User: How can a binder grip a mostly helical surface where lysines and aspartates crowd around a few hydrophobic side chains? The target is large ribosomal subunit protein bL17 from a Chloroflexota bacterium, and the binder is a nanobody.

Target: MRHKISNNKLSRKSSSRKALLRGLVTDTLKHGKIKTTKAKAKEAKPILEKLITIGKSKDYNSIRKVSEFILEKSVVKQLFDDISTKYSDKQGGYSRIVSLGPRKGDNADIVILELID

Starting nanobody: EVQLVESGGGLVQAGGSLRLSCAASGSNISDNLMRWYRQAPGKQRELVASISSFGRIYYVDSVKGRFTISRDNAENTLYLQMNSLKPEDTAVYYCWDFHYFDYGRSYWGQGTQVTVSS

Modelled complex:
Amino acid sequence: MRHKISNNKLSRKSSSRKALLRGLVTDTLKHGKIKTTKAKAKEAKPILEKLITIGKSKDYNSIRKVSEFILEKSVVKQLFDDISTKYSDKQGGYSRIVSLGPRKGDNADIVILELID
Amino acid sequence: EVQLVESGGGLVQAGGSLRLSCAASGSNISDNLMRWYRQAPGKQRELVASISSFGRIYYVDSVKGRFTISRDNAENTLYLQMNSLKPEDTAVYYCWDFHYFDYGRSYWGQGTQVTVSS
Repeated sequence: MRHKISNNKLSRKSSSRKALLRGLVTDTLKHGKIKTTKAKAKEAKPILEKLITIGKSKDYNSIRKVSEFILEKSVVKQLFDDISTKYSDKQGGYSRIVSLGPRKGDNADIVILELID
Repeated sequence: EVQLVESGGGLVQAGGSLRLSCAASGSNISDNLMRWYRQAPGKQRELVASISSFGRIYYVDSVKGRFTISRDNAENTLYLQMNSLKPEDTAVYYCWDFHYFDYGRSYWGQGTQVTVSS
């Protein structure tokens, strides 16, 4: 078990980072927007946009590719049936990052990552 | 066996209207992304309009404001209302049905001819 390895912070941080990014992308697709830190949004945005682009191809291989990252089956269906339809005339530019300013306490830059209307 | 049967095409004067129907059998269209495509002679088949399983609608720019896509889940039928028709709308119009839960398989109708004379 990787979590049992005494000095694997980088491996756990990498695994935790992937799980975090999966959650952020999944929730953005599911809800249209998510509040997070600027650093996290900047990492999530290219993944989110890549998946939307894949979702424009209506075939099994594309469904399988998206399903490797997005584990929630209903969100994968929503991507292929609905979200990709919204962006039929675009090549990229499906999302934006909107600043909300620093968070009280730790001054982290807080943003909204959202799908463009 | 999934079948899509288009009807409602015909000859119409420029400025006129037609309503296309796509009757589906062998599947329930309420859960599916569906589209209208068209193909003019010598040209590639092009997207006209889409309606998602969630009701989201997309139109290509050339038909926005003139065409309306809709569906009637009780009749298992997809529609395309075409108003203010132009000669460049002349094409064979095809219904398309995307089955996410069937390995992303899609189905096509045989098409219905729309001819718009000036």

Expert: It has to cover exposed carbon while leaving the charges with partners or water. Every structure here is predicted, and every effect on binding is a computed judgment of the modelled interface, not a measurement.

Numbering runs sequentially along each chain. Initially, the binder's CDR2 loop lies along the target from K77 to D89, while CDR3 covers target K58, Y60, I63, V76, K77 and F80. Each candidate is made from and compared with the reference, the best design so far.

User: What does the binder mutation Y58->S do?

Expert: It makes a far poorer predicted binder. The CDR2 tyrosine rests against target S88 and D89, whereas serine finds no lasting partner, probably for lack of reach. Binder S52 also loses its hydrogen bond to target D82.

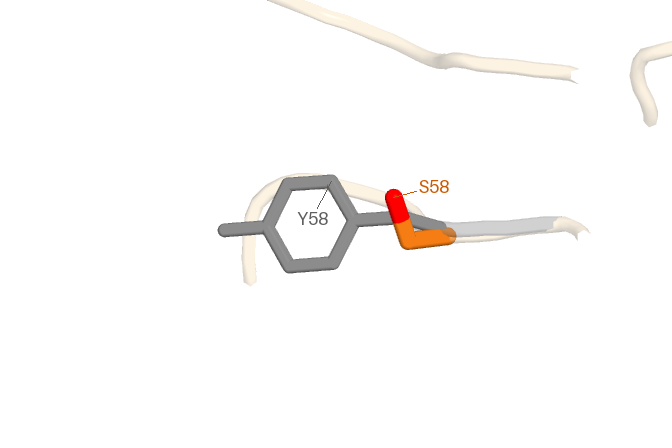
Y58->S, with the old binder overlaid on the new pose: old side chain gray, new orange, and target residues blue when near enough to draw, as none are here. These views use one predicted model apiece and draw its polar contacts as dashes; the text goes by what most predictions agree on, which may be fewer bonds.

User: And Y103->W?

Expert: This candidate outperforms in silico and becomes the reference. Both CDR3 rings lie against target Y60, and the larger indole may cover it better. Binder S52 and S53 also gain contacts with target D81.

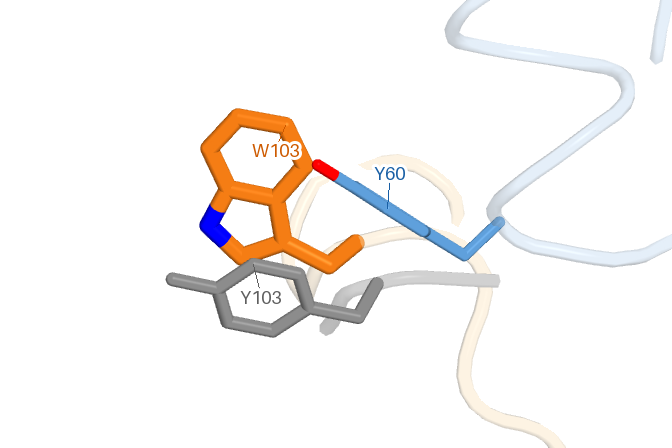
Y103->W beside target Y60.

User: What about N32->P?

Expert: It is expected to hurt. The CDR1 asparagine only grazes target D81, and proline makes no stable contact. Binder L33 and S53 each lose a contact with that aspartate, suggesting that proline's rigid backbone disturbs its surroundings.

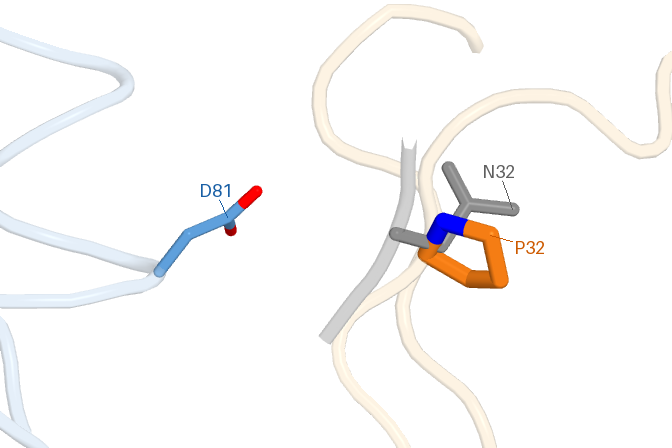
N32->P near target D81.

User: How does Y100->F fare?

Expert: Predicted binding is about level, so the reference stays. Phenylalanine keeps this CDR3 position against target I63, V76 and K77 and adds F80, though binder S53 loses some hydrogen bonding. The tyrosine hydroxyl appears dispensable.

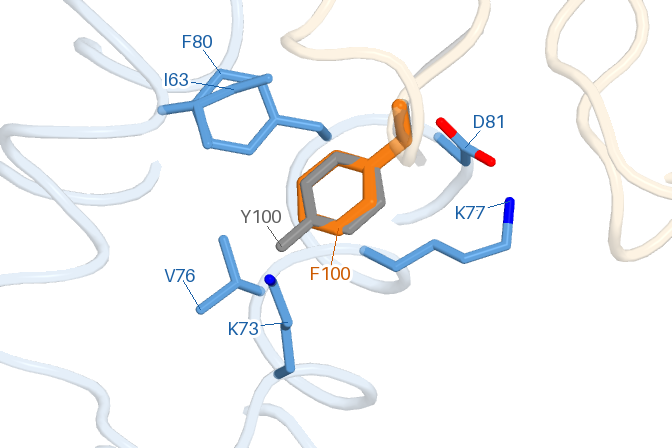
Y100->F among target I63, V76, K77 and F80.

User: What of L33->P, Y100->R and G104->L together?

Expert: The candidate underperforms badly in silico, with no reliable placement on the target. In the reference, binder L33 touches target K58 and D81, Y100 covers the hydrophobic patch, and G104 skims target I63. A constrained backbone, a buried charge or crowding could each be responsible.

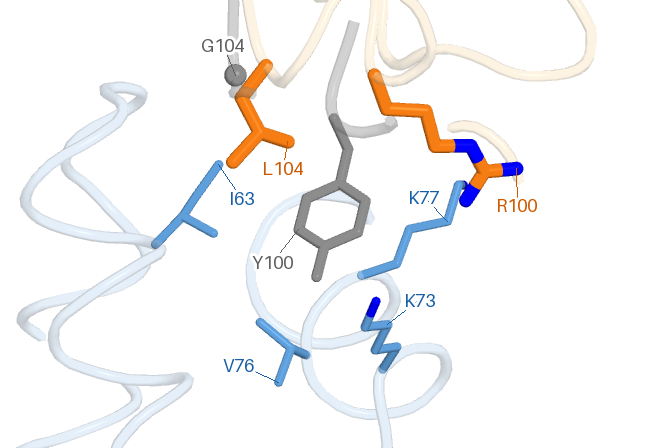
Y100->R and G104->L overlaid on the earlier pose, with target I63, K73, V76 and K77.

User: And R35->K?

Expert: Predicted binding is far poorer. The CDR1 arginine sits near the like charge of target K58, which the new lysine only brushes. Binder S53 and R56 each lose a hydrogen bond, but the contacts don't readily explain so large an effect.

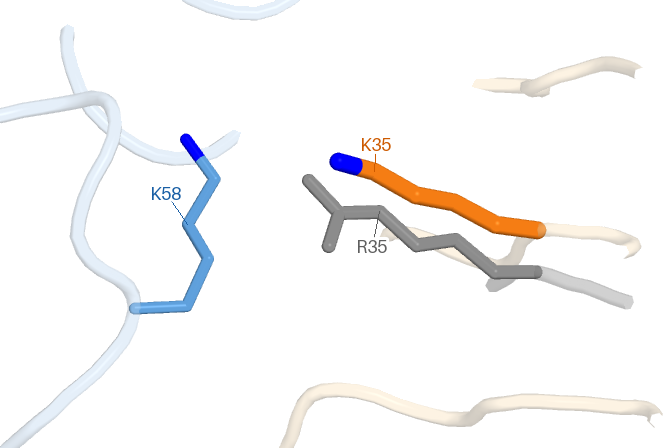
R35->K near target K58.

User: What happens with D31->S, F54->Y and F98->M?

Expert: They are expected to hurt greatly. The original residues meet target K77, the Q78 and D82 pair, and K58, respectively. The candidate's position is too uncertain to show which replacement matters.

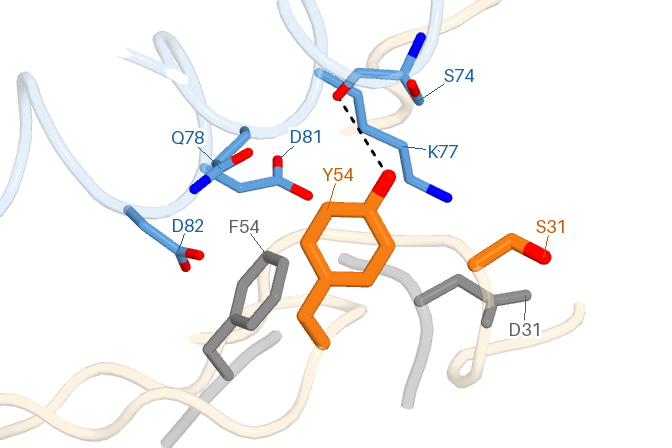
F54->Y and D31->S with target K77, Q78, D81 and D82.

User: How about L33->I, F54->M and F98->A?

Expert: This is a much poorer predicted binder, with no dependable docking. It removes the rings lying against target D82 and K58 and reshapes the leucine beside target D81. Lost packing is plausible, but no mutation is isolated.

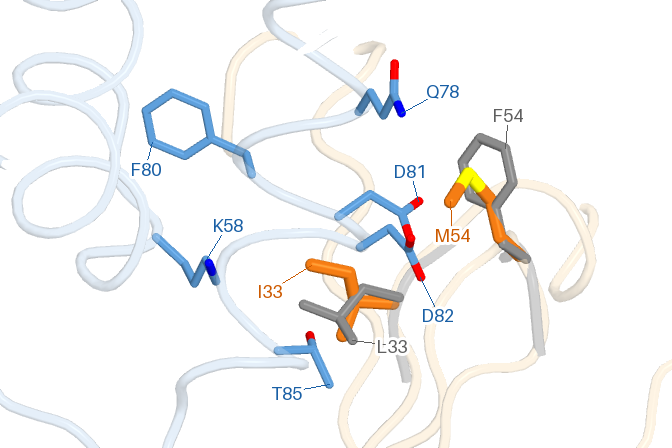
F54->M and L33->I overlaid on the earlier pose, with target K58, Q78, D81 and D82.

User: And R35->L, R56->I and Y100->R?

Expert: Computed binding falls sharply, and the complex is poorly defined. Isoleucine cannot replace binder R56's salt bridge to target D82, and arginine brings charge to the position facing target I63 and V76. Either may contribute, as may losing binder R35.

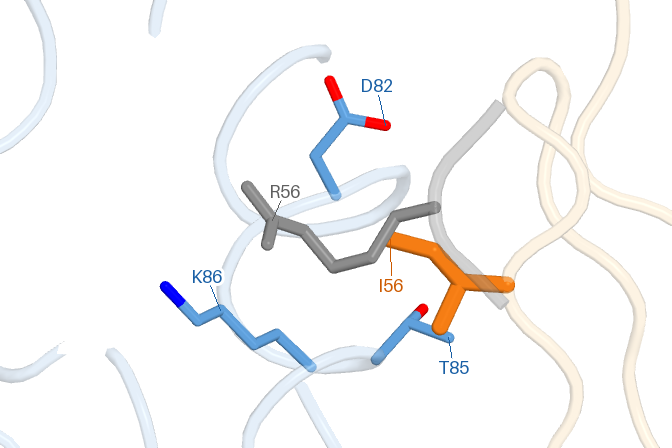
R56->I with target D82, T85 and K86.

User: What do D31->E, Y58->K and Y100->F do?

Expert: They make little difference in silico and are not kept. Binder E31 retains the backbone hydrogen bond to target K77, and F100 covers the hydrophobic patch. The new lysine forms a salt bridge with target D89 and a hydrogen bond to the K86 backbone. Unlike serine, it may reach far enough to stand in for tyrosine.

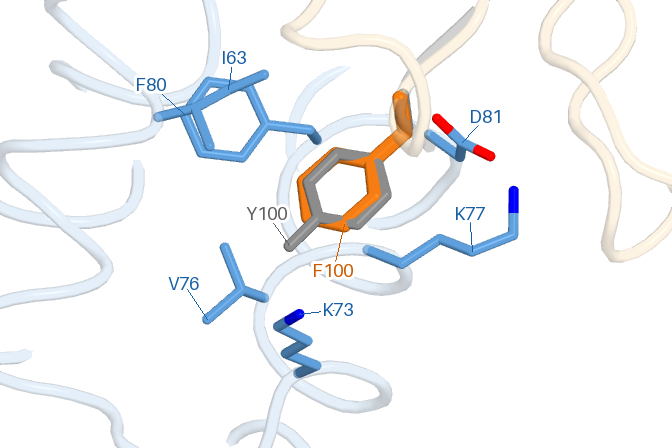
Y100->F against target I63, V76, K77 and F80.

User: What about D31->E, S50->Y and G104->D?

Expert: The result is a far poorer predicted binder that cannot be placed with confidence. Binder S50 lies just at the edge of target T85, and G104 skims target K58, D59 and I63. Tyrosine might crowd the first spot, while aspartate might repel target D59 or strain the loop.

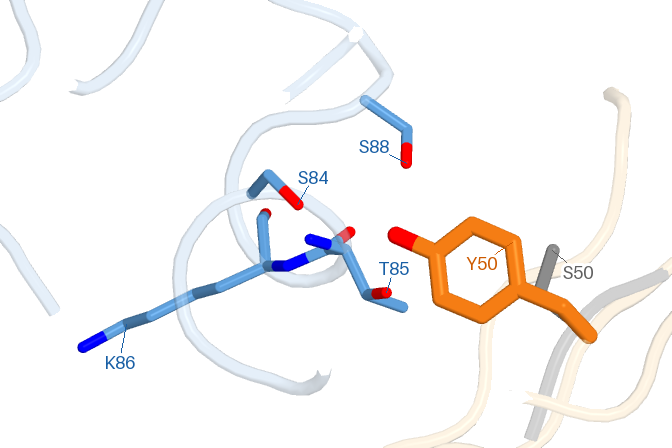
S50->Y overlaid on the earlier pose, with target S84, T85, K86 and S88.

User: And W103->D?

Expert: It underperforms in silico. Aspartate gives up tryptophan's contact with target Y60, and binder Y100 slips off target V76 and K77. With tryptophan ahead of both tyrosine and aspartate, this position seems to reward a broad ring.

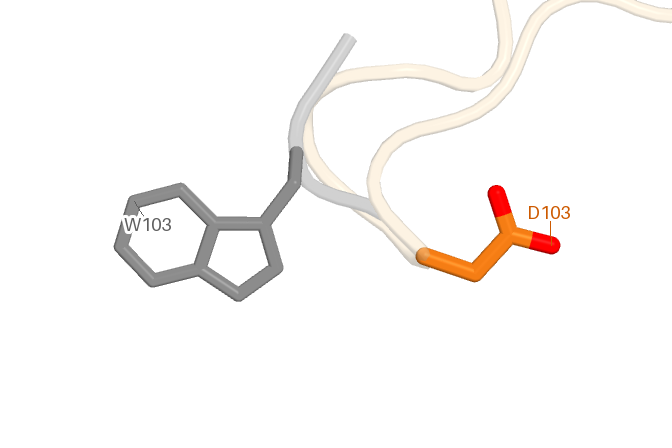
W103->D, with the old binder overlaid on the new pose and no target residue near enough to draw.

User: How do F54->K, F98->W and Y100->F fare?

Expert: They give a better predicted binder, which becomes the reference. Binder F98 touches only target K58, whereas W98 also reaches target I63 and F80 and hydrogen-bonds to the K58 backbone. An indole suits such a border, offering both a wide face and a donor. Binder K54 stays against target D82 but leaves Q78, while binder F100 and F101 gain target K73. Since Y100->F alone changes little, the gain probably involves one or both of the others.

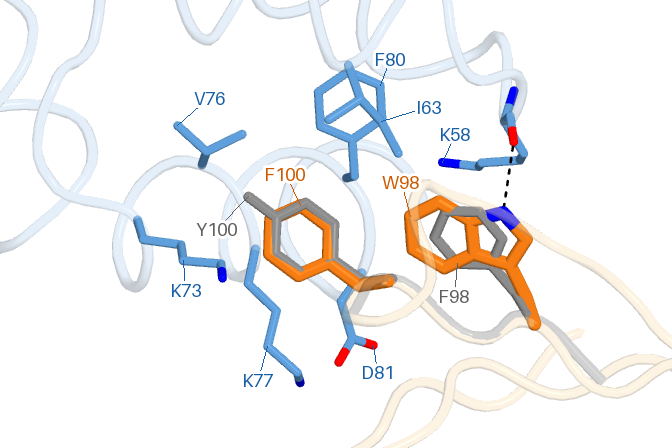
Y100->F and F98->W with target K58, I63, K73, V76, K77 and F80.

User: What of S52->T, S53->R and Y58->K?

Expert: These are expected to hurt severely. Binder T52 keeps its hydrogen bond to target D82, and the lysine again pairs with target D89. Binder R53, however, trades serine's hydrogen bonds to target K77 and D81 for a like charge beside K77. That is a plausible cause, though not an isolated one.

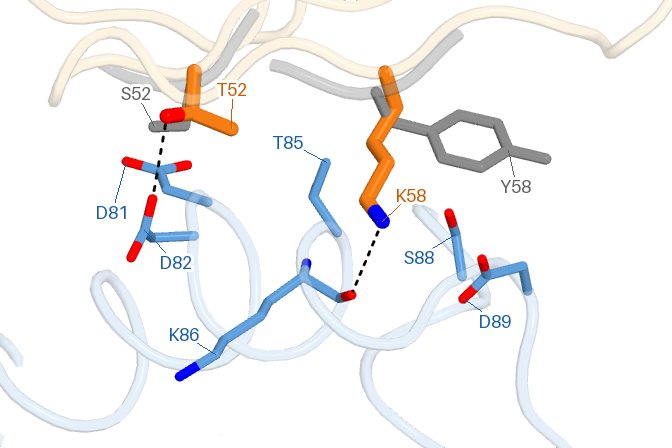
Y58->K and S52->T with target D81, D82, T85, K86 and D89.

User: And S53->Y?

Expert: Predicted binding hardly moves, so serine stays. Tyrosine loses the side-chain hydrogen bonds but keeps the backbone one to target D81 and spreads over target K77, Q78, D81 and D82. Packing apparently compensates.

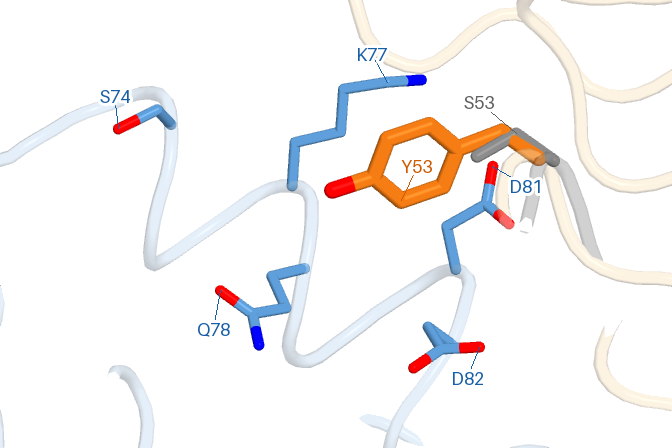
S53->Y beside target K77, Q78, D81 and D82.

User: What does S50->K do?

Expert: It roughly ties in silico and is not carried forward. Where serine scarcely reaches target T85, lysine lies against it and hydrogen-bonds to target S88. The cost of ordering a flexible side chain may offset those gains.

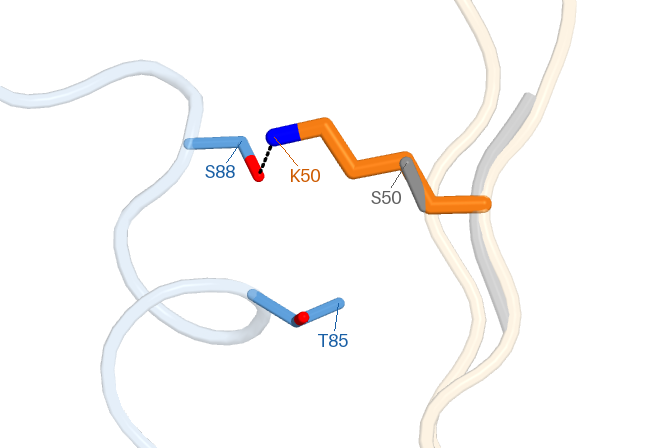
S50->K with target T85 and S88.

User: How about L33->I, Y58->F and W96->S?

Expert: The candidate underperforms heavily in silico. Binder I33 and F58 keep their predecessors' partners, but S96 loses tryptophan's contact with target K58. Uncovering that lysine's carbon chain may be the cost, although the other mutations could share it.

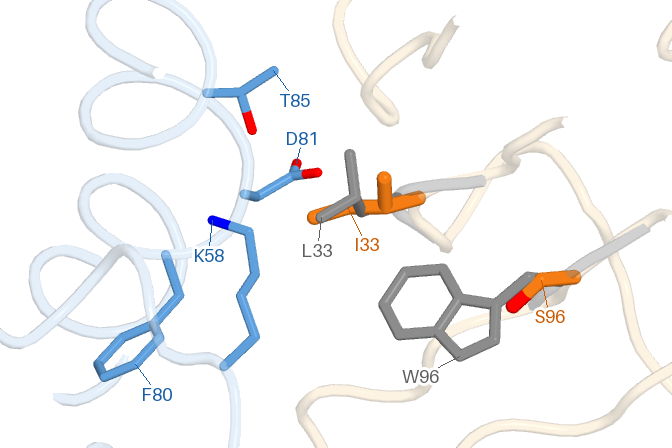
L33->I and W96->S with target K58, F80, D81 and T85.

User: And S53->H, W96->T and F100->W?

Expert: Together they make a much poorer predicted binder. Binder H53 still hydrogen-bonds to target D81, and W100 keeps phenylalanine's partners, but T96 loses touch with target K58. Suspicion again falls on losing binder W96, without a single mutation to confirm it.

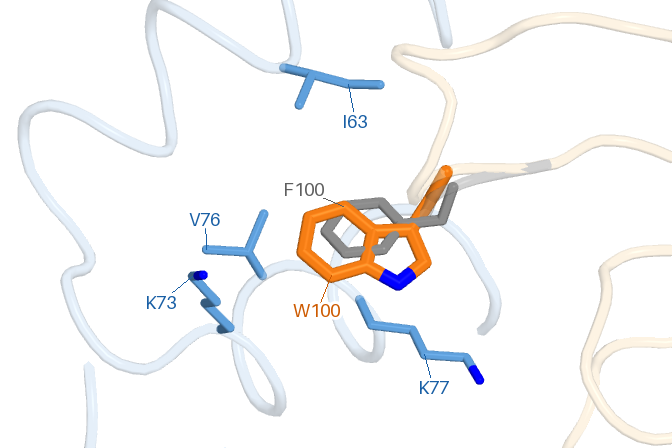
F100->W among target I63, K73, V76 and K77.

User: Which design is best overall, and what does this target want?

Expert: The best carries F54->K, F98->W, Y100->F and Y103->W. It is a far better predicted binder than the start, with a confidently modelled interface.

Final nanobody: EVQLVESGGGLVQAGGSLRLSCAASGSNISDNLMRWYRQAPGKQRELVASISSKGRIYYVDSVKGRFTISRDNAENTLYLQMNSLKPEDTAVYYCWDWHFFDWGRSYWGQGTQVTVSS

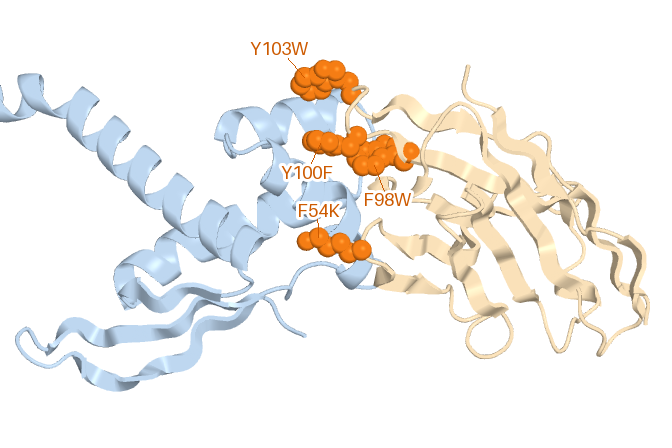
The final complex, with target pale blue, binder pale orange and side chains changed from the start as orange spheres.

The predictions favor an aromatic CDR3: W103 on target Y60 and I63, W96 and W98 around target K58, and phenylalanine or tyrosine at 100 over target I63, V76 and K77. Among the retained mutations, only Y103->W shows a predicted benefit by itself.

In CDR2, they favor partners for the target's aspartates: hydrogen bonds from S52 and S53 to target D82 and D81, a salt bridge from R56 to target D82, and a side chain at 58 long enough to reach target D89. Tyrosine is tolerated at binder position 53, as is lysine at 50.

They also favor keeping binder R35 and avoiding proline at 32, serine at 58 and aspartate at 103. Arginine at 53 or 100 and small residues at 96 look unfavorable too, though that evidence comes only from combined mutations.